Scientist: A phenylalanine on one of the target's strands draws the eye, with a valine and a proline sharing its hydrophobic patch. The target is an SHSP domain-containing protein from Flammeovirga, possibly just one domain of it, and the binder is a nanobody.

The target sequence is: MSDVVNVLDTVNPLDAQVPMNVKEYAEGFTVEIVIPGVKKEDVEIAIDQNKLVVTYKHTEVEQEGVTYLKREFVGKDFKRSFTLPNNINVEGINASYDDGILSVVLPKNTPAEKKTIEIS

The starting nanobody is: QVQLQESGGGLVQAGGSLRLSCAVSGSNSIYLREGWYRQAPGKQREFVASIYFEGNTEYRDSVKGRFTISRDNAKNTVYLQMNSLKPEDTAVYYCNALALELGDDITLEYYWGQGTQVTVSS

How do they meet?

Colleague: All the structures and outcomes here are computed predictions, with no experiment behind them. Numbering runs sequentially along each chain, not by an antibody scheme. That phenylalanine is target F29, and binder L98 and L108 in CDR3 rest against it. Binder I106 and L108 form backbone hydrogen bonds with the target strand carrying S81 and T83. In CDR1, binder L32 touches target V22, and binder R33 makes a salt bridge with target E24.

Scientist: What happens with F53R+L108F, in the binder's CDR2 and CDR3?

Colleague: Predicted affinity is higher, and this variant becomes the parent sequence. Binder L108 lay against target F29 and P85. Phenylalanine keeps those contacts and the backbone bond to T83 while also reaching V22 and L106, so it probably fills the hydrophobic patch better. Binder L100 also picks up target M20. Neither residue at 53 makes a steady contact here, though the edits' shares can't be separated.

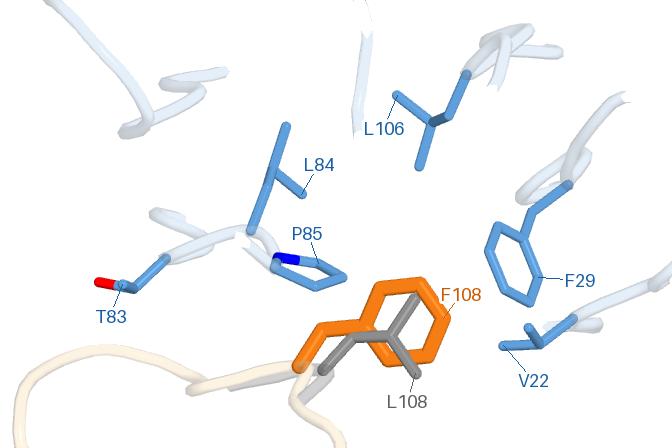
L108F near target V22, F29, P85 and L106, with the old side chain gray, the new one orange and target residues blue. Only one of the repeated predictions is pictured each time, with dashes for its possible hydrogen bonds; the description keeps to bonds found in a majority of the models.

Scientist: And I106D, in CDR3?

Colleague: It gives much lower predicted affinity, and no reliable binding arrangement emerges. Binder I106 nestles against target R80 and F82 while its backbone pairs with S81 and T83. A nearby arginine might seem to invite aspartate, but the position apparently needs nonpolar bulk.

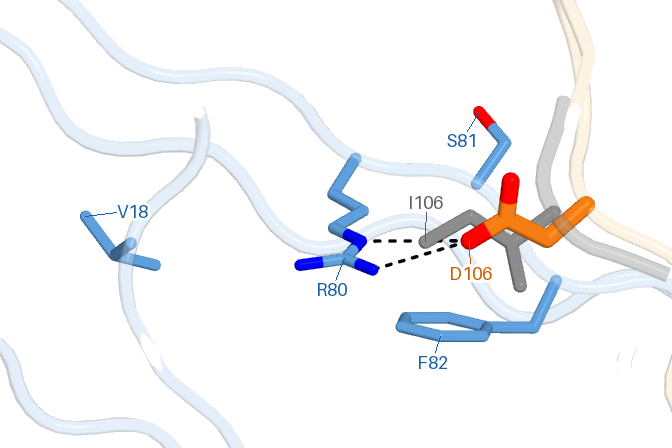
I106D beside target V18, R80, S81 and F82.

Scientist: How does T107I+E109D fare in the same loop?

Colleague: Predicted affinity is higher, so both edits join the parent sequence. Isoleucine leans on target T83 as threonine did, and its branched, nonpolar side chain may suit a strand-like stretch. The shorter D109 only grazes target P85, where glutamate lay against it. Meanwhile, binder D105 trades its salt bridge with target K51 for hydrogen bonds to T83 and the F82 backbone. Either edit could be responsible.

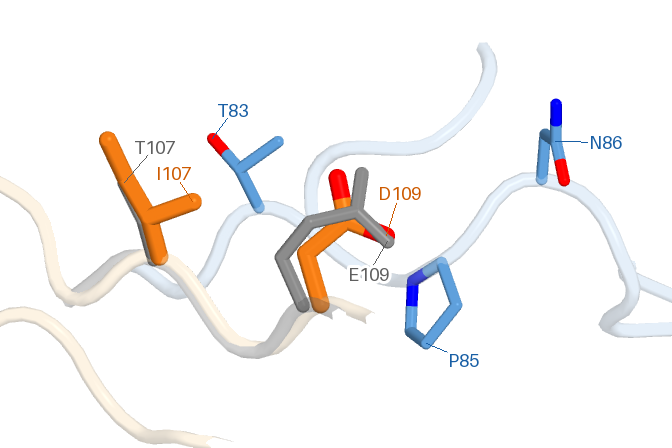
T107I+E109D near target T83, P85 and N86.

Scientist: What about R33Q+I107T, in CDR1 and CDR3?

Colleague: Here predicted affinity is far lower, with no dependable placement of the binder. Glutamine lacks the charge for R33's salt bridge with target E24, and threonine offers target T83 less nonpolar surface. Earlier designs docked with T107, which casts suspicion on R33Q without isolating it.

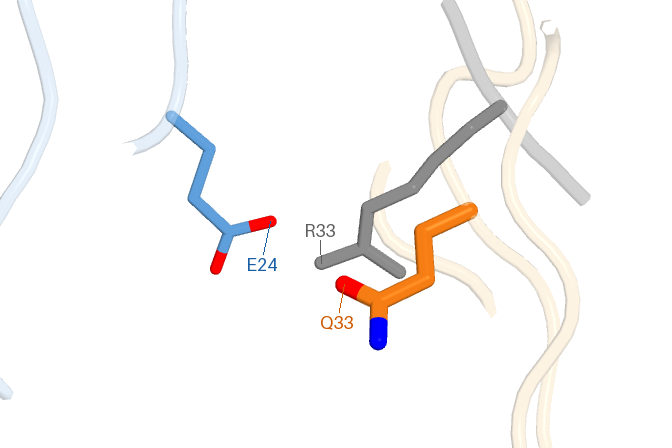
R33Q beside target E24.

Scientist: What does L102V do in CDR3?

Colleague: With that edit, predicted affinity is higher, and the parent sequence takes it on. Leucine scarcely reached target V18, whereas valine sits against both L14 and V18. The binder shifts, and its I30 in CDR1 now meets the same two residues. The smaller side chain may let both loops settle onto this second hydrophobic patch.

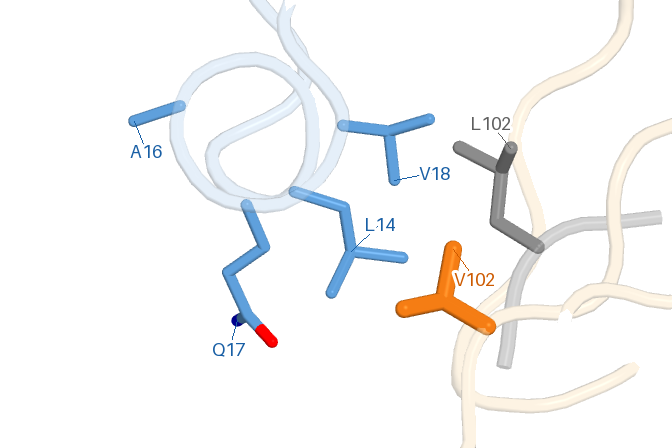
L102V near target L14, A16, Q17 and V18.

Scientist: And L100V+D109L, both in CDR3?

Colleague: Predicted affinity is much lower, and the complex has no convincing geometry. Binder L100 rests on target M20, which valine may be too short to reach. D109 only brushed target P85, so little direct contact is at stake there, but leucine could alter the loop. Neither edit can be blamed alone.

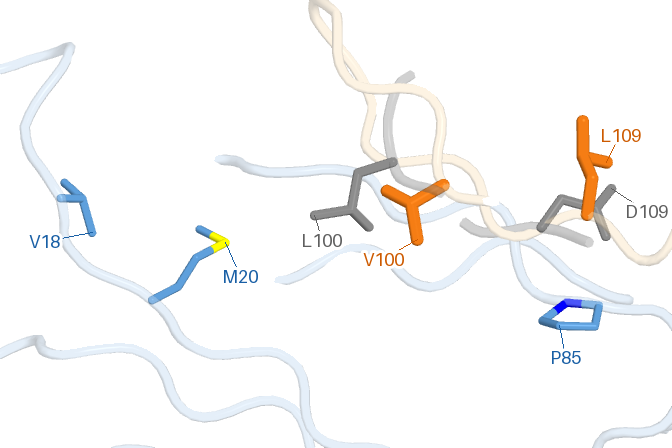
L100V+D109L with target V18, M20 and P85.

Scientist: What comes of Y31F+E58R, in CDR1 and CDR2?

Colleague: Predicted affinity is about the same, and the parent sequence stays as it is. Neither position holds a steady target contact before or after, which may be why losing a hydroxyl and reversing a charge matter so little.

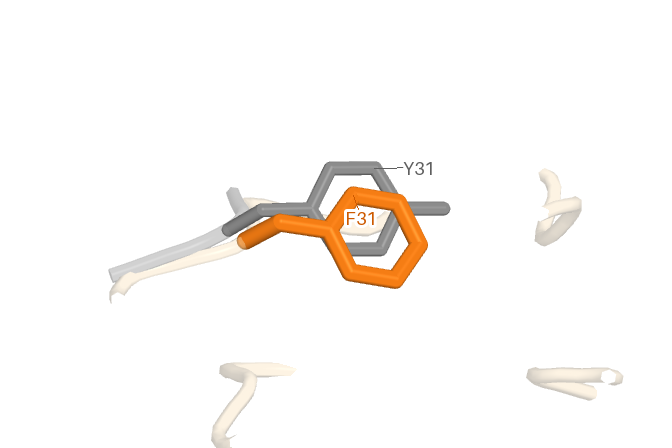
Y31F, with no target residue close enough to be drawn.

Scientist: How about R53D+Y110E, in CDR2 and CDR3?

Colleague: That pair leaves predicted affinity far lower. In the current parent sequence, R53 has a salt bridge with target D15, while Y110 lies against target P85 and N87 and hydrogen-bonds to N87. Neither replacement keeps a steady contact. Aspartate would be expected to repel D15, and glutamate lacks tyrosine's broad ring, so both could contribute. The binder also shifts: its I30 and V102 leave target V18 for P13, and its L100 loses M20.

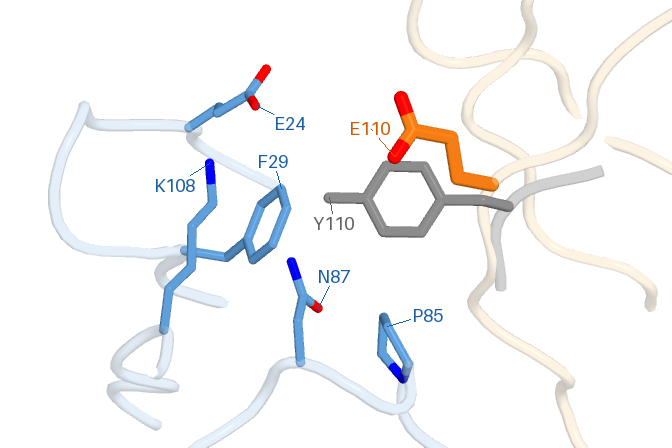
Y110E near target E24, F29, P85, N87 and K108.

Scientist: What do the predictions say of L100A+I106Y in CDR3?

Colleague: Much lower predicted affinity, without a trustworthy docking position. Alanine removes most of the side chain that met target M20. Tyrosine puts a large ring where isoleucine fits among target V18, R80 and F82. A gap at one position and crowding at the other are both plausible, but remain untested separately.

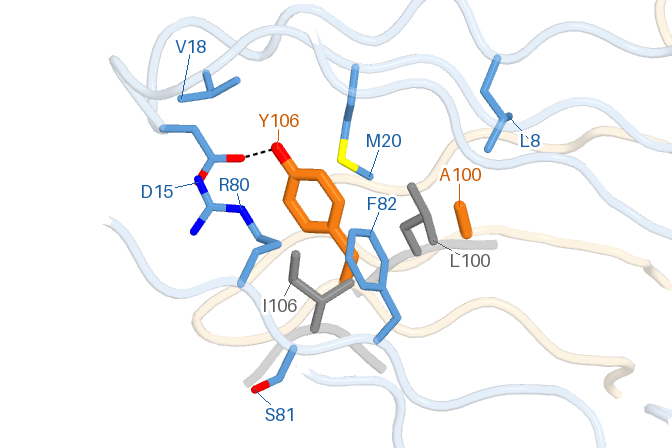
L100A+I106Y near target V18, M20, R80, S81 and F82.

Scientist: And E54R, in CDR2?

Colleague: Predicted affinity is lower. Neither side chain touches the target steadily, yet binder D105 loses its packing against target S81 and F82 and its hydrogen bond to the F82 backbone. The contacts don't explain how the charge reversal has that effect.

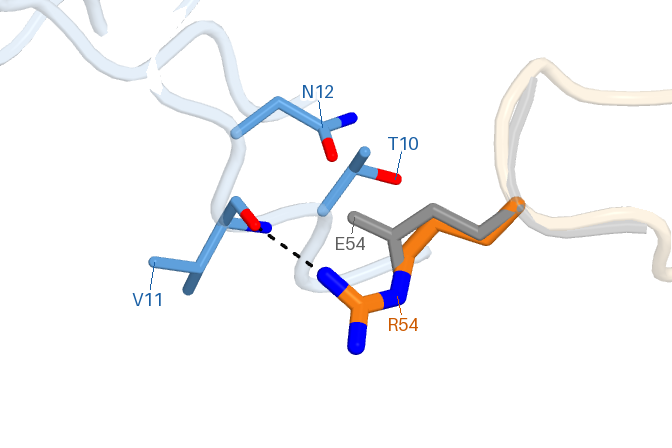
E54R near target T10, V11 and N12, with the old binder laid onto the new pose.

Scientist: Where does G55W+F108V land, with edits in CDR2 and CDR3?

Colleague: Far lower in predicted affinity. Valine at 108 retains target F29, P85 and the backbone bond to T83, but loses V22 and L106. The binder shifts, and although its L98, L100 and I106 gain contacts, I30 lets go of target L14 and V18, and L32 of V22. An underfilled patch would fit this result. Position 55 has no steady contact either way, but replacing glycine with tryptophan might distort CDR2.

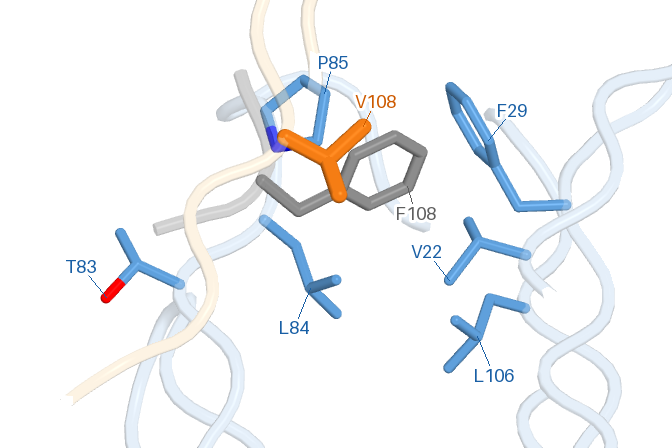
F108V near target V22, F29, P85 and L106.

Scientist: What of R33P+F108Y, in CDR1 and CDR3?

Colleague: Again predicted affinity is much lower, and how the binder would sit is unclear. Proline removes the salt bridge with target E24 and constrains the backbone. Tyrosine keeps the ring at 108 but brings a hydroxyl into nonpolar surroundings. The pair can't tell us whether tyrosine alone would be tolerated.

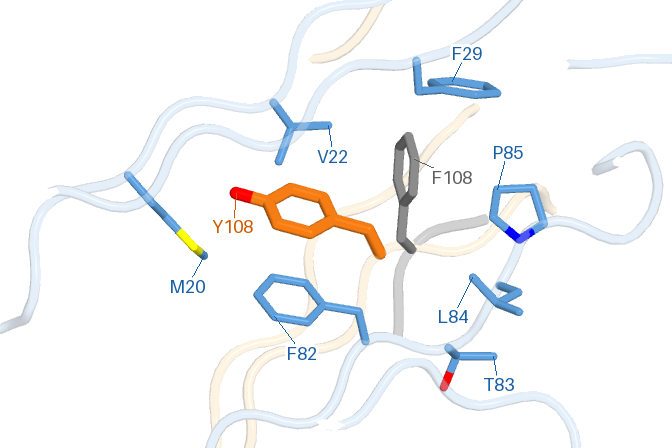
F108Y near target M20, V22, F29, F82 and P85.

Scientist: And F108E, in CDR3?

Colleague: This edit alone makes predicted affinity far lower, leaving no credible bound arrangement. It replaces the ring lying against target V22, F29, P85 and L106 with a charge that would probably be costly to bury. Together with the leucine and valine variants, it suggests that the position wants a large hydrophobic side chain.

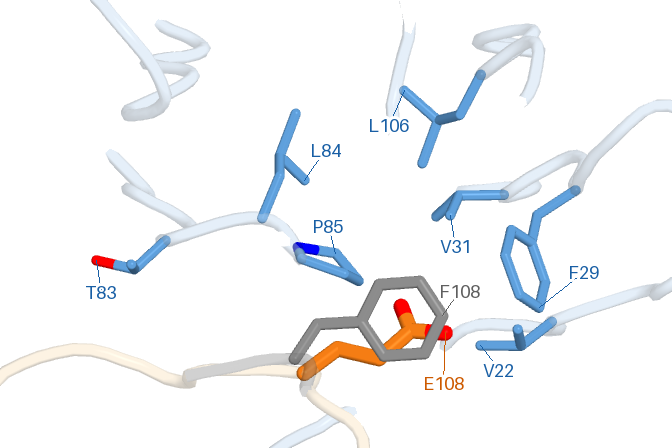
F108E near target V22, F29, P85 and L106, with the variant laid onto the earlier design's pose.

Scientist: What does Y31F do by itself in CDR1?

Colleague: Predicted affinity is essentially unchanged, so the edit isn't carried forward. Neither ring steadily engages the target, and the hydroxyl seems dispensable.

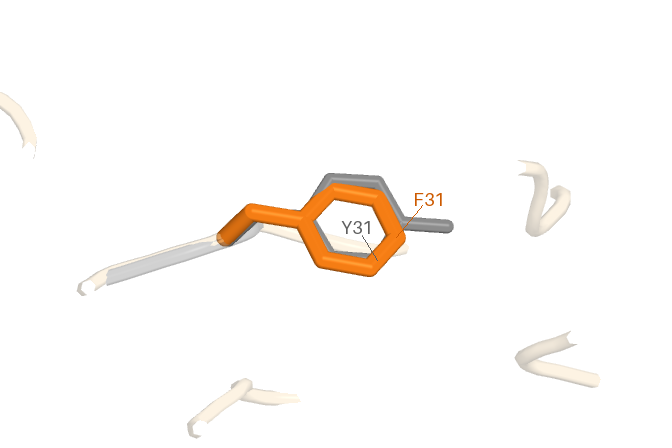
Y31F, with no target residue near enough to appear.

Scientist: And I30N, in CDR1?

Colleague: The result is much lower predicted affinity. Isoleucine covers target L14 and V18, while polar asparagine finds no steady partner. Other contacts go too: binder R53 loses its salt bridge with target D15, L100 loses M20, and V102 loses V18. I30 therefore seems to help hold this whole side of the interface in place.

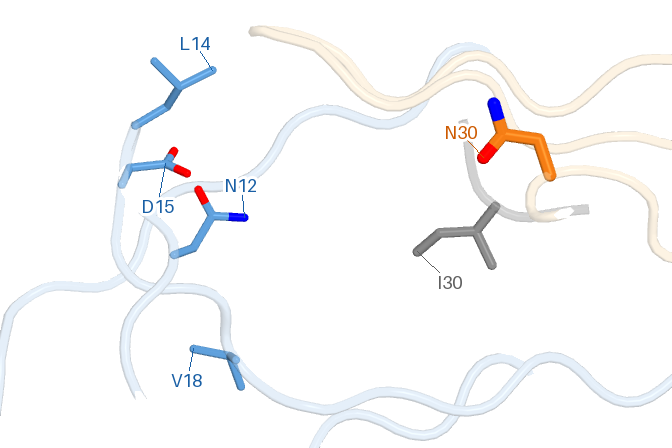
I30N near target N12, L14, D15 and V18.

Scientist: Which design comes out best overall?

Colleague: The parent sequence carrying F53R+L102V+T107I+L108F+E109D. Its predicted affinity is far higher than the starting nanobody's, and its interface is modelled with confidence.

Its sequence is: QVQLQESGGGLVQAGGSLRLSCAVSGSNSIYLREGWYRQAPGKQREFVASIYREGNTEYRDSVKGRFTISRDNAKNTVYLQMNSLKPEDTAVYYCNALALEVGDDIIFDYYWGQGTQVTVSS

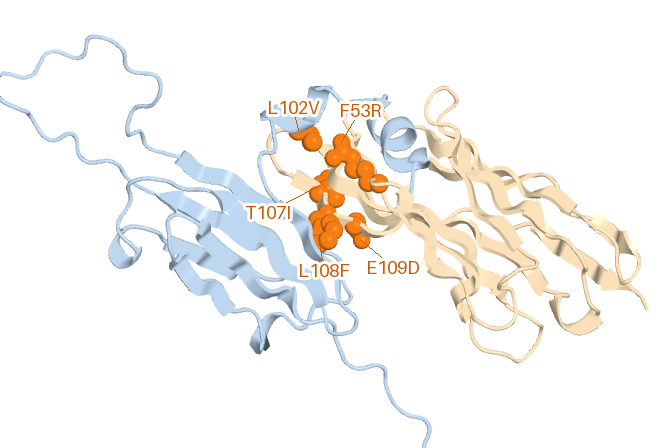
The final complex, with the target pale blue, the binder pale orange and side chains that differ from the start as orange spheres.

Scientist: So what does this target want from a binder?

Colleague: The predictions favor a CDR3 whose backbone pairs with target S81 and T83, with hydrophobic side chains fitted to the surrounding surface. That means phenylalanine at binder 108 against target V22, F29, P85 and L106, and isoleucine at 106 against V18, R80 and F82. On the second patch, they favor isoleucine at binder 30 and a compact valine at 102, both against target L14 and V18.

The preferred design also has binder L100 on target M20, I107 on T83, Y110 on P85 and N87, and arginines at 33 and 53 facing E24 and D15, although the evidence for these comes from paired edits. Its D105 hydrogen-bonds along the target strand.

The predictions argue most clearly against acidic residues at binder 106 or 108 and a polar asparagine at 30. Shortening 100 or 108 and removing either arginine's charge also look risky. Even a position without steady contacts needs care: binder 31 tolerates phenylalanine, but arginine at 54 lowers predicted affinity.